Substitutions in a minibinder against a Chloroflexota ribonuclease P protein

The starting design is a 64-residue minibinder that lies mainly with its second and third helices against the protein component of ribonuclease P from Chloroflexota. All structures and binding effects described here are computed estimates that only experiments could confirm.

Target sequence: MKRAFRLRQATDFSRVRRNGKSFPHPLVVLVALPNAEGTLRIGVSAGKAVGTAVVRNRAKRQLRASIDQLLPSLASGWDLIFLARGPIRDADFDQISTGVRSVLQRAGLLQRESAELNDRARLLH

Starting design: MREYSLDDMTERQRERLMARIRNMFAAEFAYQGLDINDPAAREKIMRELYDILEDDFEEILKEQ

The two are predicted to dock like this:
Amino acid sequence: MKRAFRLRQATDFSRVRRNGKSFPHPLVVLVALPNAEGTLRIGVSAGKAVGTAVVRNRAKRQLRASIDQLLPSLASGWDLIFLARGPIRDADFDQISTGVRSVLQRAGLLQRESAELNDRARLLH
Amino acid sequence: MREYSLDDMTERQRERLMARIRNMFAAEFAYQGLDINDPAAREKIMRELYDILEDDFEEILKEQ
Repeated sequence: MKRAFRLRQATDFSRVRRNGKSFPHPLVVLVALPNAEGTLRIGVSAGKAVGTAVVRNRAKRQLRASIDQLLPSLASGWDLIFLARGPIRDADFDQISTGVRSVLQRAGLLQRESAELNDRARLLH
Repeated sequence: MREYSLDDMTERQRERLMARIRNMFAAEFAYQGLDINDPAAREKIMRELYDILEDDFEEILKEQ
């Protein structure tokens, strides 16, 4: 089972933001930076442009749920941050999930490693 | 509660912010199909990134 760790603090976000490659989308921005540890570390952020604390927490939960669905397919060896944009507050889960998949595909981070778990996700085998 | 405005930043602060976010800045122009040399497009993208990074601005500005 693939395991992802959370990026810990503002310094980790700052390091990834400064040095990583950015993949924008109207709802979310992915910034991705290779790491030497070979692990998968993921941070999620929703600023005040998203809304109140309640709205920001909902956005973060939906982002994390979307990422979790794709976790078996994600490449290890990356620090990833997902930065919510304001319009995410009005998006439903399907729209958010499409955005998350889009940025990960453009980053080249979706792999066939999910074959071990992906048999259920594909529903064909 | 502190709120930074892009309009309140000095030119030096804006240059330091740009150095921290240059990858995100460039990617937005490619994604939105905007001209990076167009001053209006640059201001638009900077404001959009400010909205994303508002919580991080204090740390960026303290690094002076």

Binder M24 and I52 cover a hydrophobic patch around target L83, while binder A27 and Y31 lie against target P24. Around this core, binder E28 and E48 form salt bridges with target R85, and binder D56 and E63 pair with target R17 and R18, respectively. Each trial is compared with the baseline, the best design up to that point.

Trial 1 changes Y to E at position 31, where the tyrosine rests against target P24, H25, P26 and R106. The substitution produces far weaker predicted binding. The variant cannot be placed reliably on the target, possibly because a charged carboxylate cannot replace the broad ring that covers the prolines.

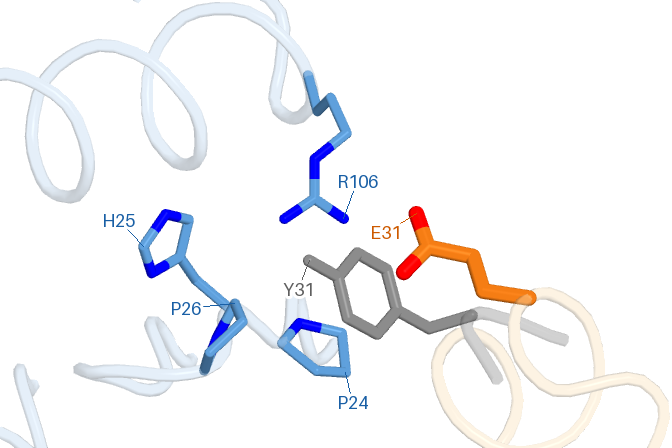
Y to E at position 31, overlaid on the starting pose near target P24, H25, P26 and R106, with the old side chain gray, the new one orange and target residues blue. The close-ups each come from a single predicted structure, whose polar contacts are dashed; only those that persist from model to model count as bonds in the text.

Trial 2 changes I to H at position 21, I to L at position 52 and L to M at position 53. Binder I21 grazes target R17, L53 leans on that arginine, and I52 meets target L83 and R85. Benchmarked against the baseline, the variant ranks far higher for predicted binding, and all three substitutions are carried forward. Binder H21 hydrogen-bonds to target R17, which M53 only brushes, L52 sits against target V29 and L83, and binder D56 gains a salt bridge to target R18. A better hydrophobic fit and the new polar contacts may both contribute, but their effects cannot be separated.

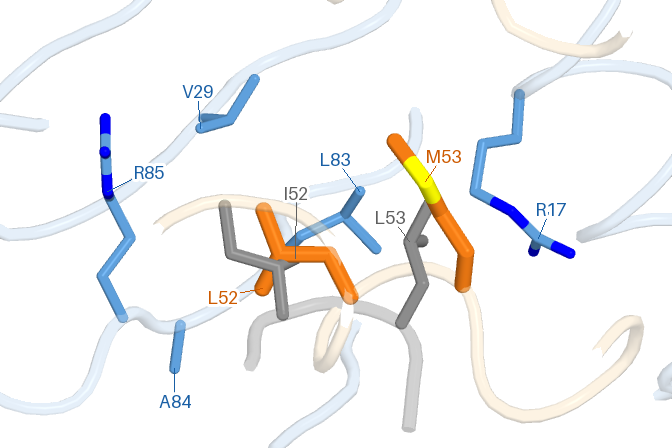
I to L at position 52 and L to M at position 53, with target R17, V29, L83 and R85.

Trial 3 changes Y to K at position 4, H to F at position 21 and Y to F at position 31. The old residues respectively skim target K48, hydrogen-bond to target R17 and cover the target's proline patch. The binder is predicted to hold on about as tightly as the baseline does, so nothing is kept. Binder F21 lies against target R17 and R18, and F31 retains target P24, H25 and P26 but not R106, suggesting that the ring matters more than the hydroxyl.

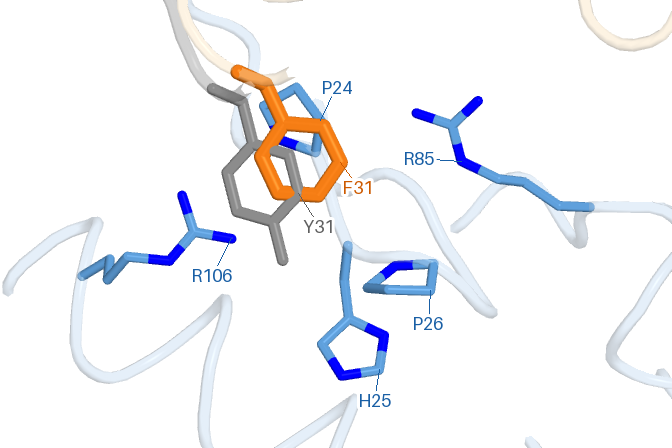
Y to F at position 31, with target P24, H25, P26 and R106.

Trial 4 changes Y to K at position 4, R to H at position 20 and D to S at position 51. Binder Y4 skims target K48, R20 sits near the like-charged target R18, and D51 hydrogen-bonds to the backbone of target K48 and A49. The modelled association seems to hold, and the baseline stays. Binder H20 rests on target R18, while S51 only grazes target A49. Reduced repulsion may offset lost hydrogen bonds, or neither may matter much.

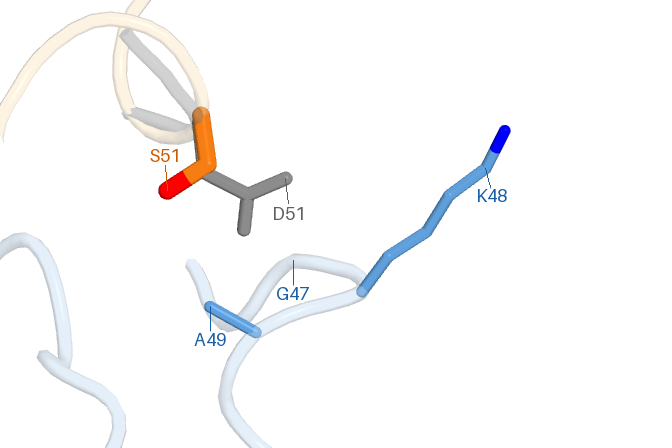
D to S at position 51, with target G47, K48 and A49.

Trial 5 changes E to D at positions 48 and 54, and D to L at position 56. Binder E48 pairs with target R85, E54 brushes target G47 and K48, and D56 pairs with target R17 and R18. The result is far weaker computed binding. Binder D54 gains a hydrogen bond to the backbone of target K48, but D48 and L56 make no salt bridges. Removing the charge beside target R17 is a plausible cause, though it is not tested alone.

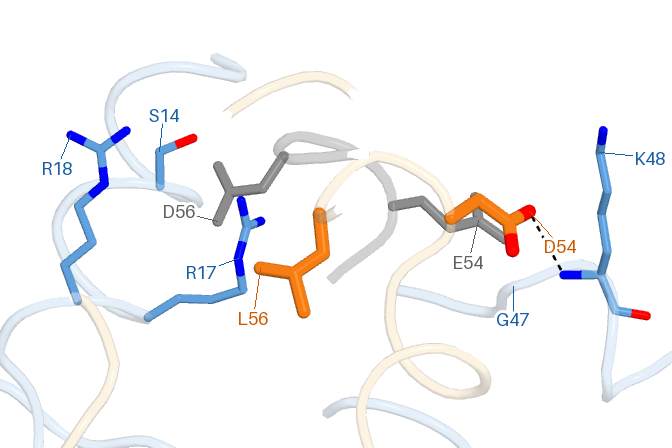
D to L at position 56 and E to D at position 54, with target R17, R18, G47 and K48.

Trial 6 changes Y to W at position 4, a loop site in slight contact with target K48. The variant ranks about level with the baseline for predicted binding and is not adopted. Tryptophan also only skims that lysine, so the larger ring apparently adds little.

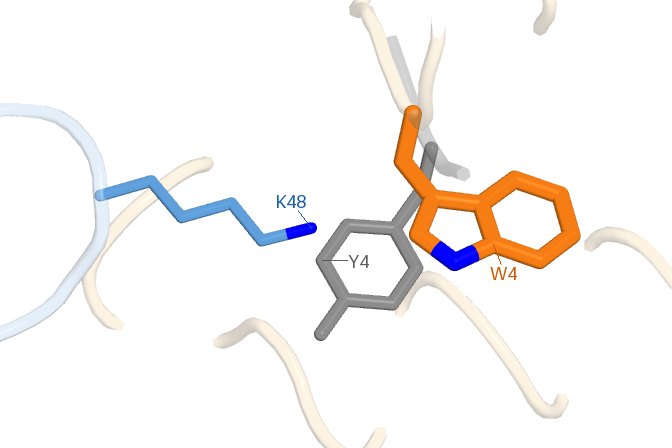
Y to W at position 4, with target K48.

Trial 7 changes R to K at position 2, which has no lasting target contact. The binder is expected to hold on about as tightly as the baseline, which remains in place. Lysine likewise makes no stable contact and preserves the charge, probably leaving the interface undisturbed.

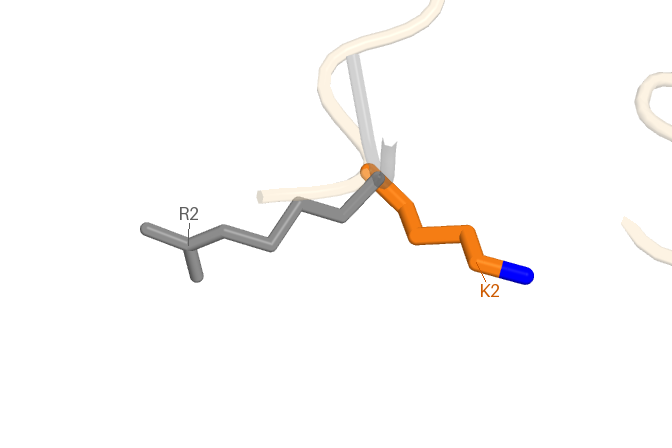
R to K at position 2, with no target residue close enough to draw.

Trial 8 changes D to E at position 55, where the aspartate forms a salt bridge with target R17. The predicted association seems unchanged, and the substitution is not kept. Glutamate preserves the bridge and also reaches target A10, suggesting that either length of acid serves here.

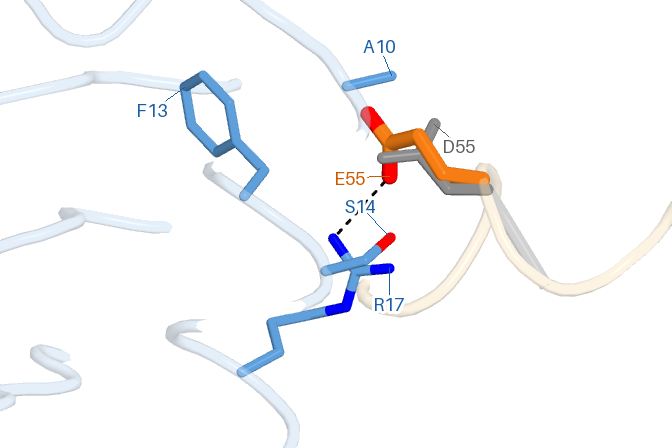
D to E at position 55, with target A10, F13, S14 and R17.

Trial 9 changes L to E at position 49, where the leucine lightly contacts target R85. What this produces is weaker predicted binding. Binder E49 forms a salt bridge with that arginine as E48 loses its own. The bridge thus merely moves, perhaps at the cost of hydrophobic packing that leucine provides within the binder.

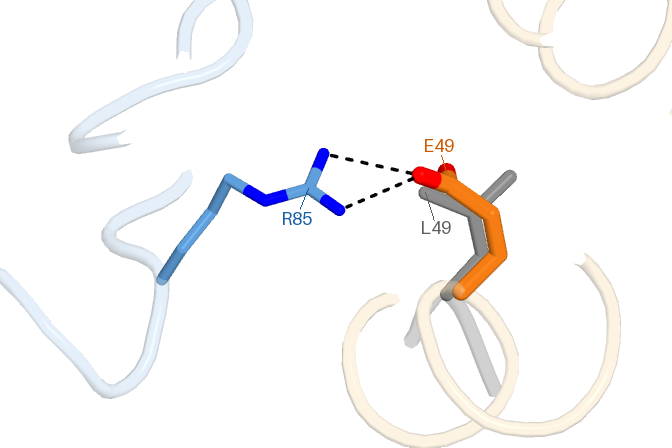
L to E at position 49, with target R85.

Trial 10 changes E to Q at position 28, E to L at position 48 and L to Y at position 49. Both glutamates pair with target R85, which the leucine grazes. Against the baseline, the variant ranks far lower for computed binding. No dependable bound arrangement emerges. Leaving target R85 without these acidic partners may be responsible, although the bulky tyrosine could also interfere.

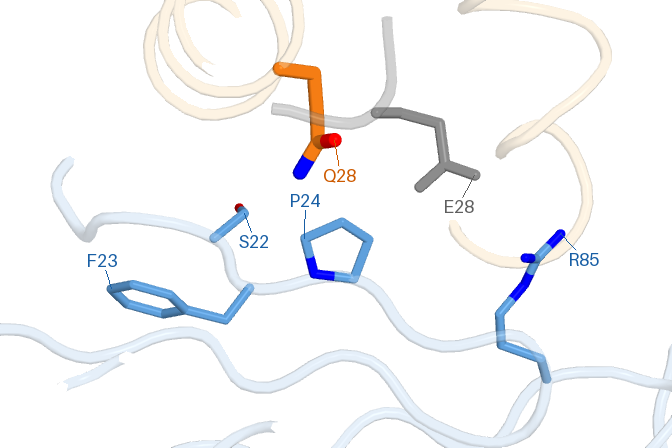
E to Q at position 28, with target S22, F23, P24 and R85.

Trial 11 changes R to I at position 2, N to H at position 23 and E to D at position 54. Binder R2 has no persistent target contact, N23 hydrogen-bonds to the backbone of target G20, and E54 brushes target G47 and K48. The binder is predicted to hold on more loosely than the baseline does. Binder I2 still makes no lasting contact, D54 grazes target K48, and H23 only skims the region around target G20. Loss of the asparagine's backbone hydrogen bond is a reasonable but unproven explanation.

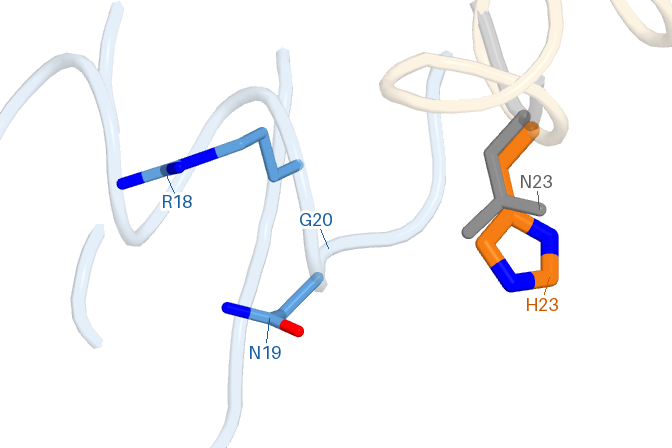
N to H at position 23, with target R18, N19 and G20.

Trial 12 changes Y to Q at position 31, M to D at position 53 and D to W at position 56. Binder Y31 covers the proline patch, M53 grazes target R17, and D56 pairs with target R17 and R18. The modelled association seems to deteriorate sharply. Binder Q31 retains only target P24, while W56 leans on target R17 and D53 forms a salt bridge with it. The new bridge apparently cannot make up for losing both the ring at position 31 and the acid at position 56.

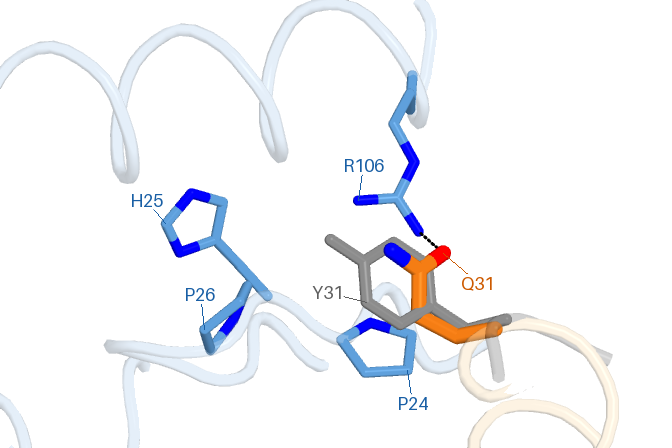
Y to Q at position 31, with target P24, H25, P26 and R106.

Trial 13 changes L to M at position 17, a first-helix site without sustained target contact. The substitution produces tighter predicted binding and joins the baseline. Methionine makes no stable target contact either, but binder R20, L52 and M53 settle against target R18, R85 and R17, respectively. Binder H21 loses its hydrogen bond to target R17, and E48 and D56 lose their bridges to target R85 and R18. The effect seems indirect, perhaps a repacking of the helices, and the contacts alone do not explain it.

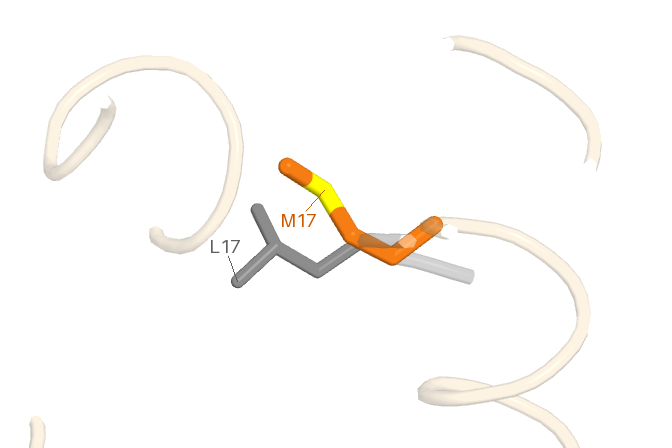
L to M at position 17, with no target residue close enough to draw.

Trial 14 changes E to D at position 3, A to V at position 27 and L to R at position 52. Binder E3 has no regular target contact, A27 fits against target S22 and P24, and L52 against target V29, L83 and R85. Benchmarked against the new baseline, the variant ranks far lower for predicted binding. Its placement on the target is uncertain. Arginine would bring positive charge into a hydrophobic patch beside target R85, and valine may crowd a close fit.

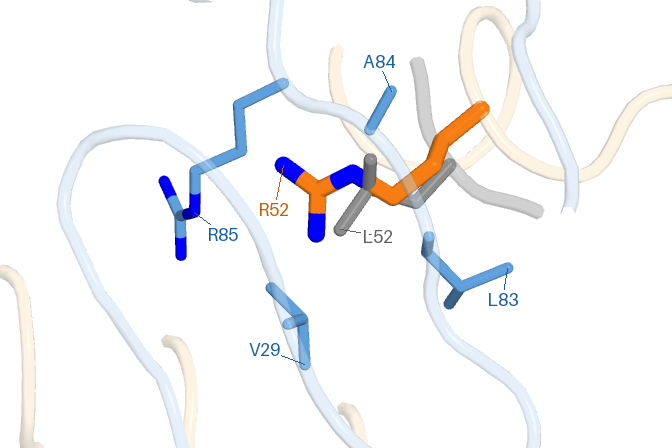
L to R at position 52, with target V29, L83, A84 and R85.

Trial 15 changes Y to F at position 31, E to Y at position 48 and D to A at position 51. Binder Y31 covers the proline patch, E48 now only brushes target R85, and D51 rests on target A49. The binder is predicted to hold on about as tightly as the baseline, which is retained. Binder F31 again keeps target P24, H25 and P26, Y48 makes no lasting contact, and A51 skims target G47 and A49. Both acids therefore appear dispensable in this setting.

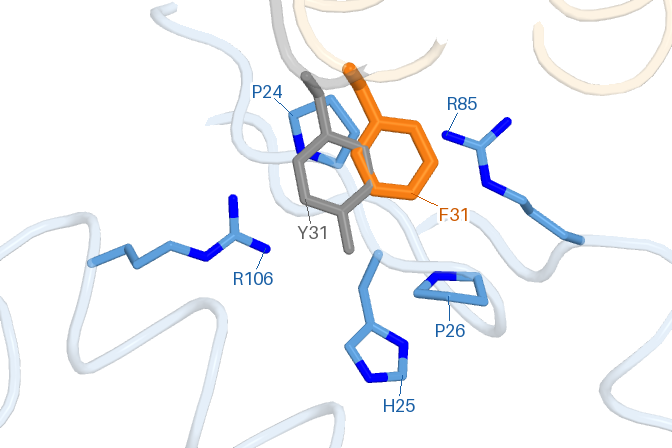
Y to F at position 31, with target P24, H25, P26, R85 and R106.

Trial 16 changes K to A at position 44, which does not steadily engage the target. The computed association seems to hold, and the baseline stands. Alanine makes no stable contact either. Elsewhere, binder E48 regains its bridge to target R85 and Y31 loses contact with target R106, among other shifts that may cancel out.

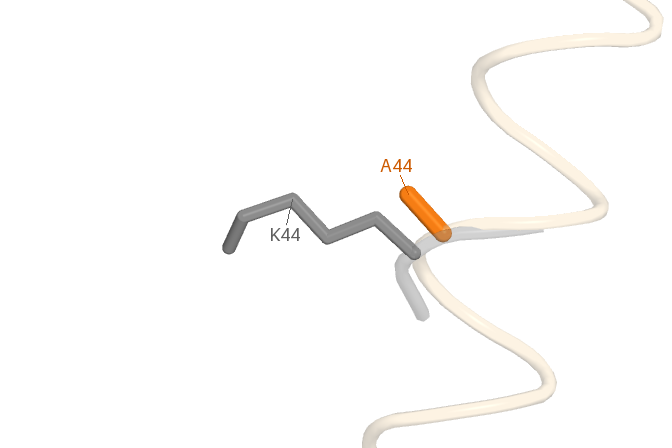
K to A at position 44, with no target residue close enough to draw.

The best design overall is that of trial 13, which carries M17, H21, L52 and M53 and ranks far above the starting design for predicted binding.

Final design: MREYSLDDMTERQRERMMARHRNMFAAEFAYQGLDINDPAAREKIMRELYDLMEDDFEEILKEQ

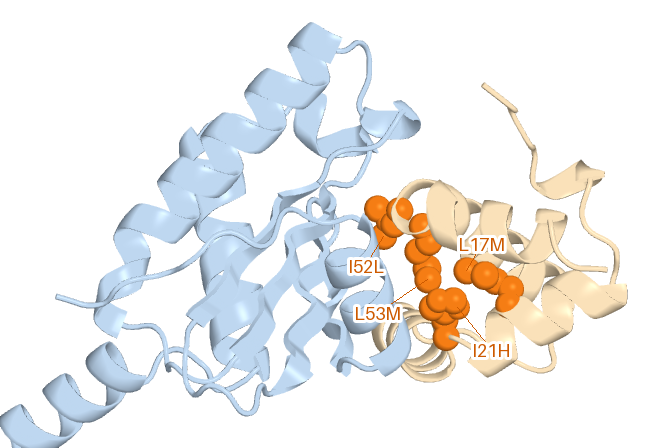
The final complex, with the target pale blue, the binder pale orange and side chains that differ from the start as orange spheres.

Against this target, the predictions favor a hydrophobic core edged with acids, although much of the evidence comes from combined substitutions. The core calls for tyrosine or phenylalanine at binder position 31 over target P24, H25 and P26, leucine at 52 against target V29 and L83, and probably a small residue at 27. Binder M24, never varied, covers target V31. At the edge, the favored design pairs binder E28 with target R85 and D56 with target R17, lays H21 and M53 against that same R17, and hydrogen-bonds N23 to the backbone of target G20. Methionine at binder position 17 appears to help indirectly, while positions 2, 4, 44, 48 and 51 tolerate some change. The predictions argue against replacing the ring at 31 with a polar side chain, putting charge at 49 or 52, or removing the acids at 28 and 56.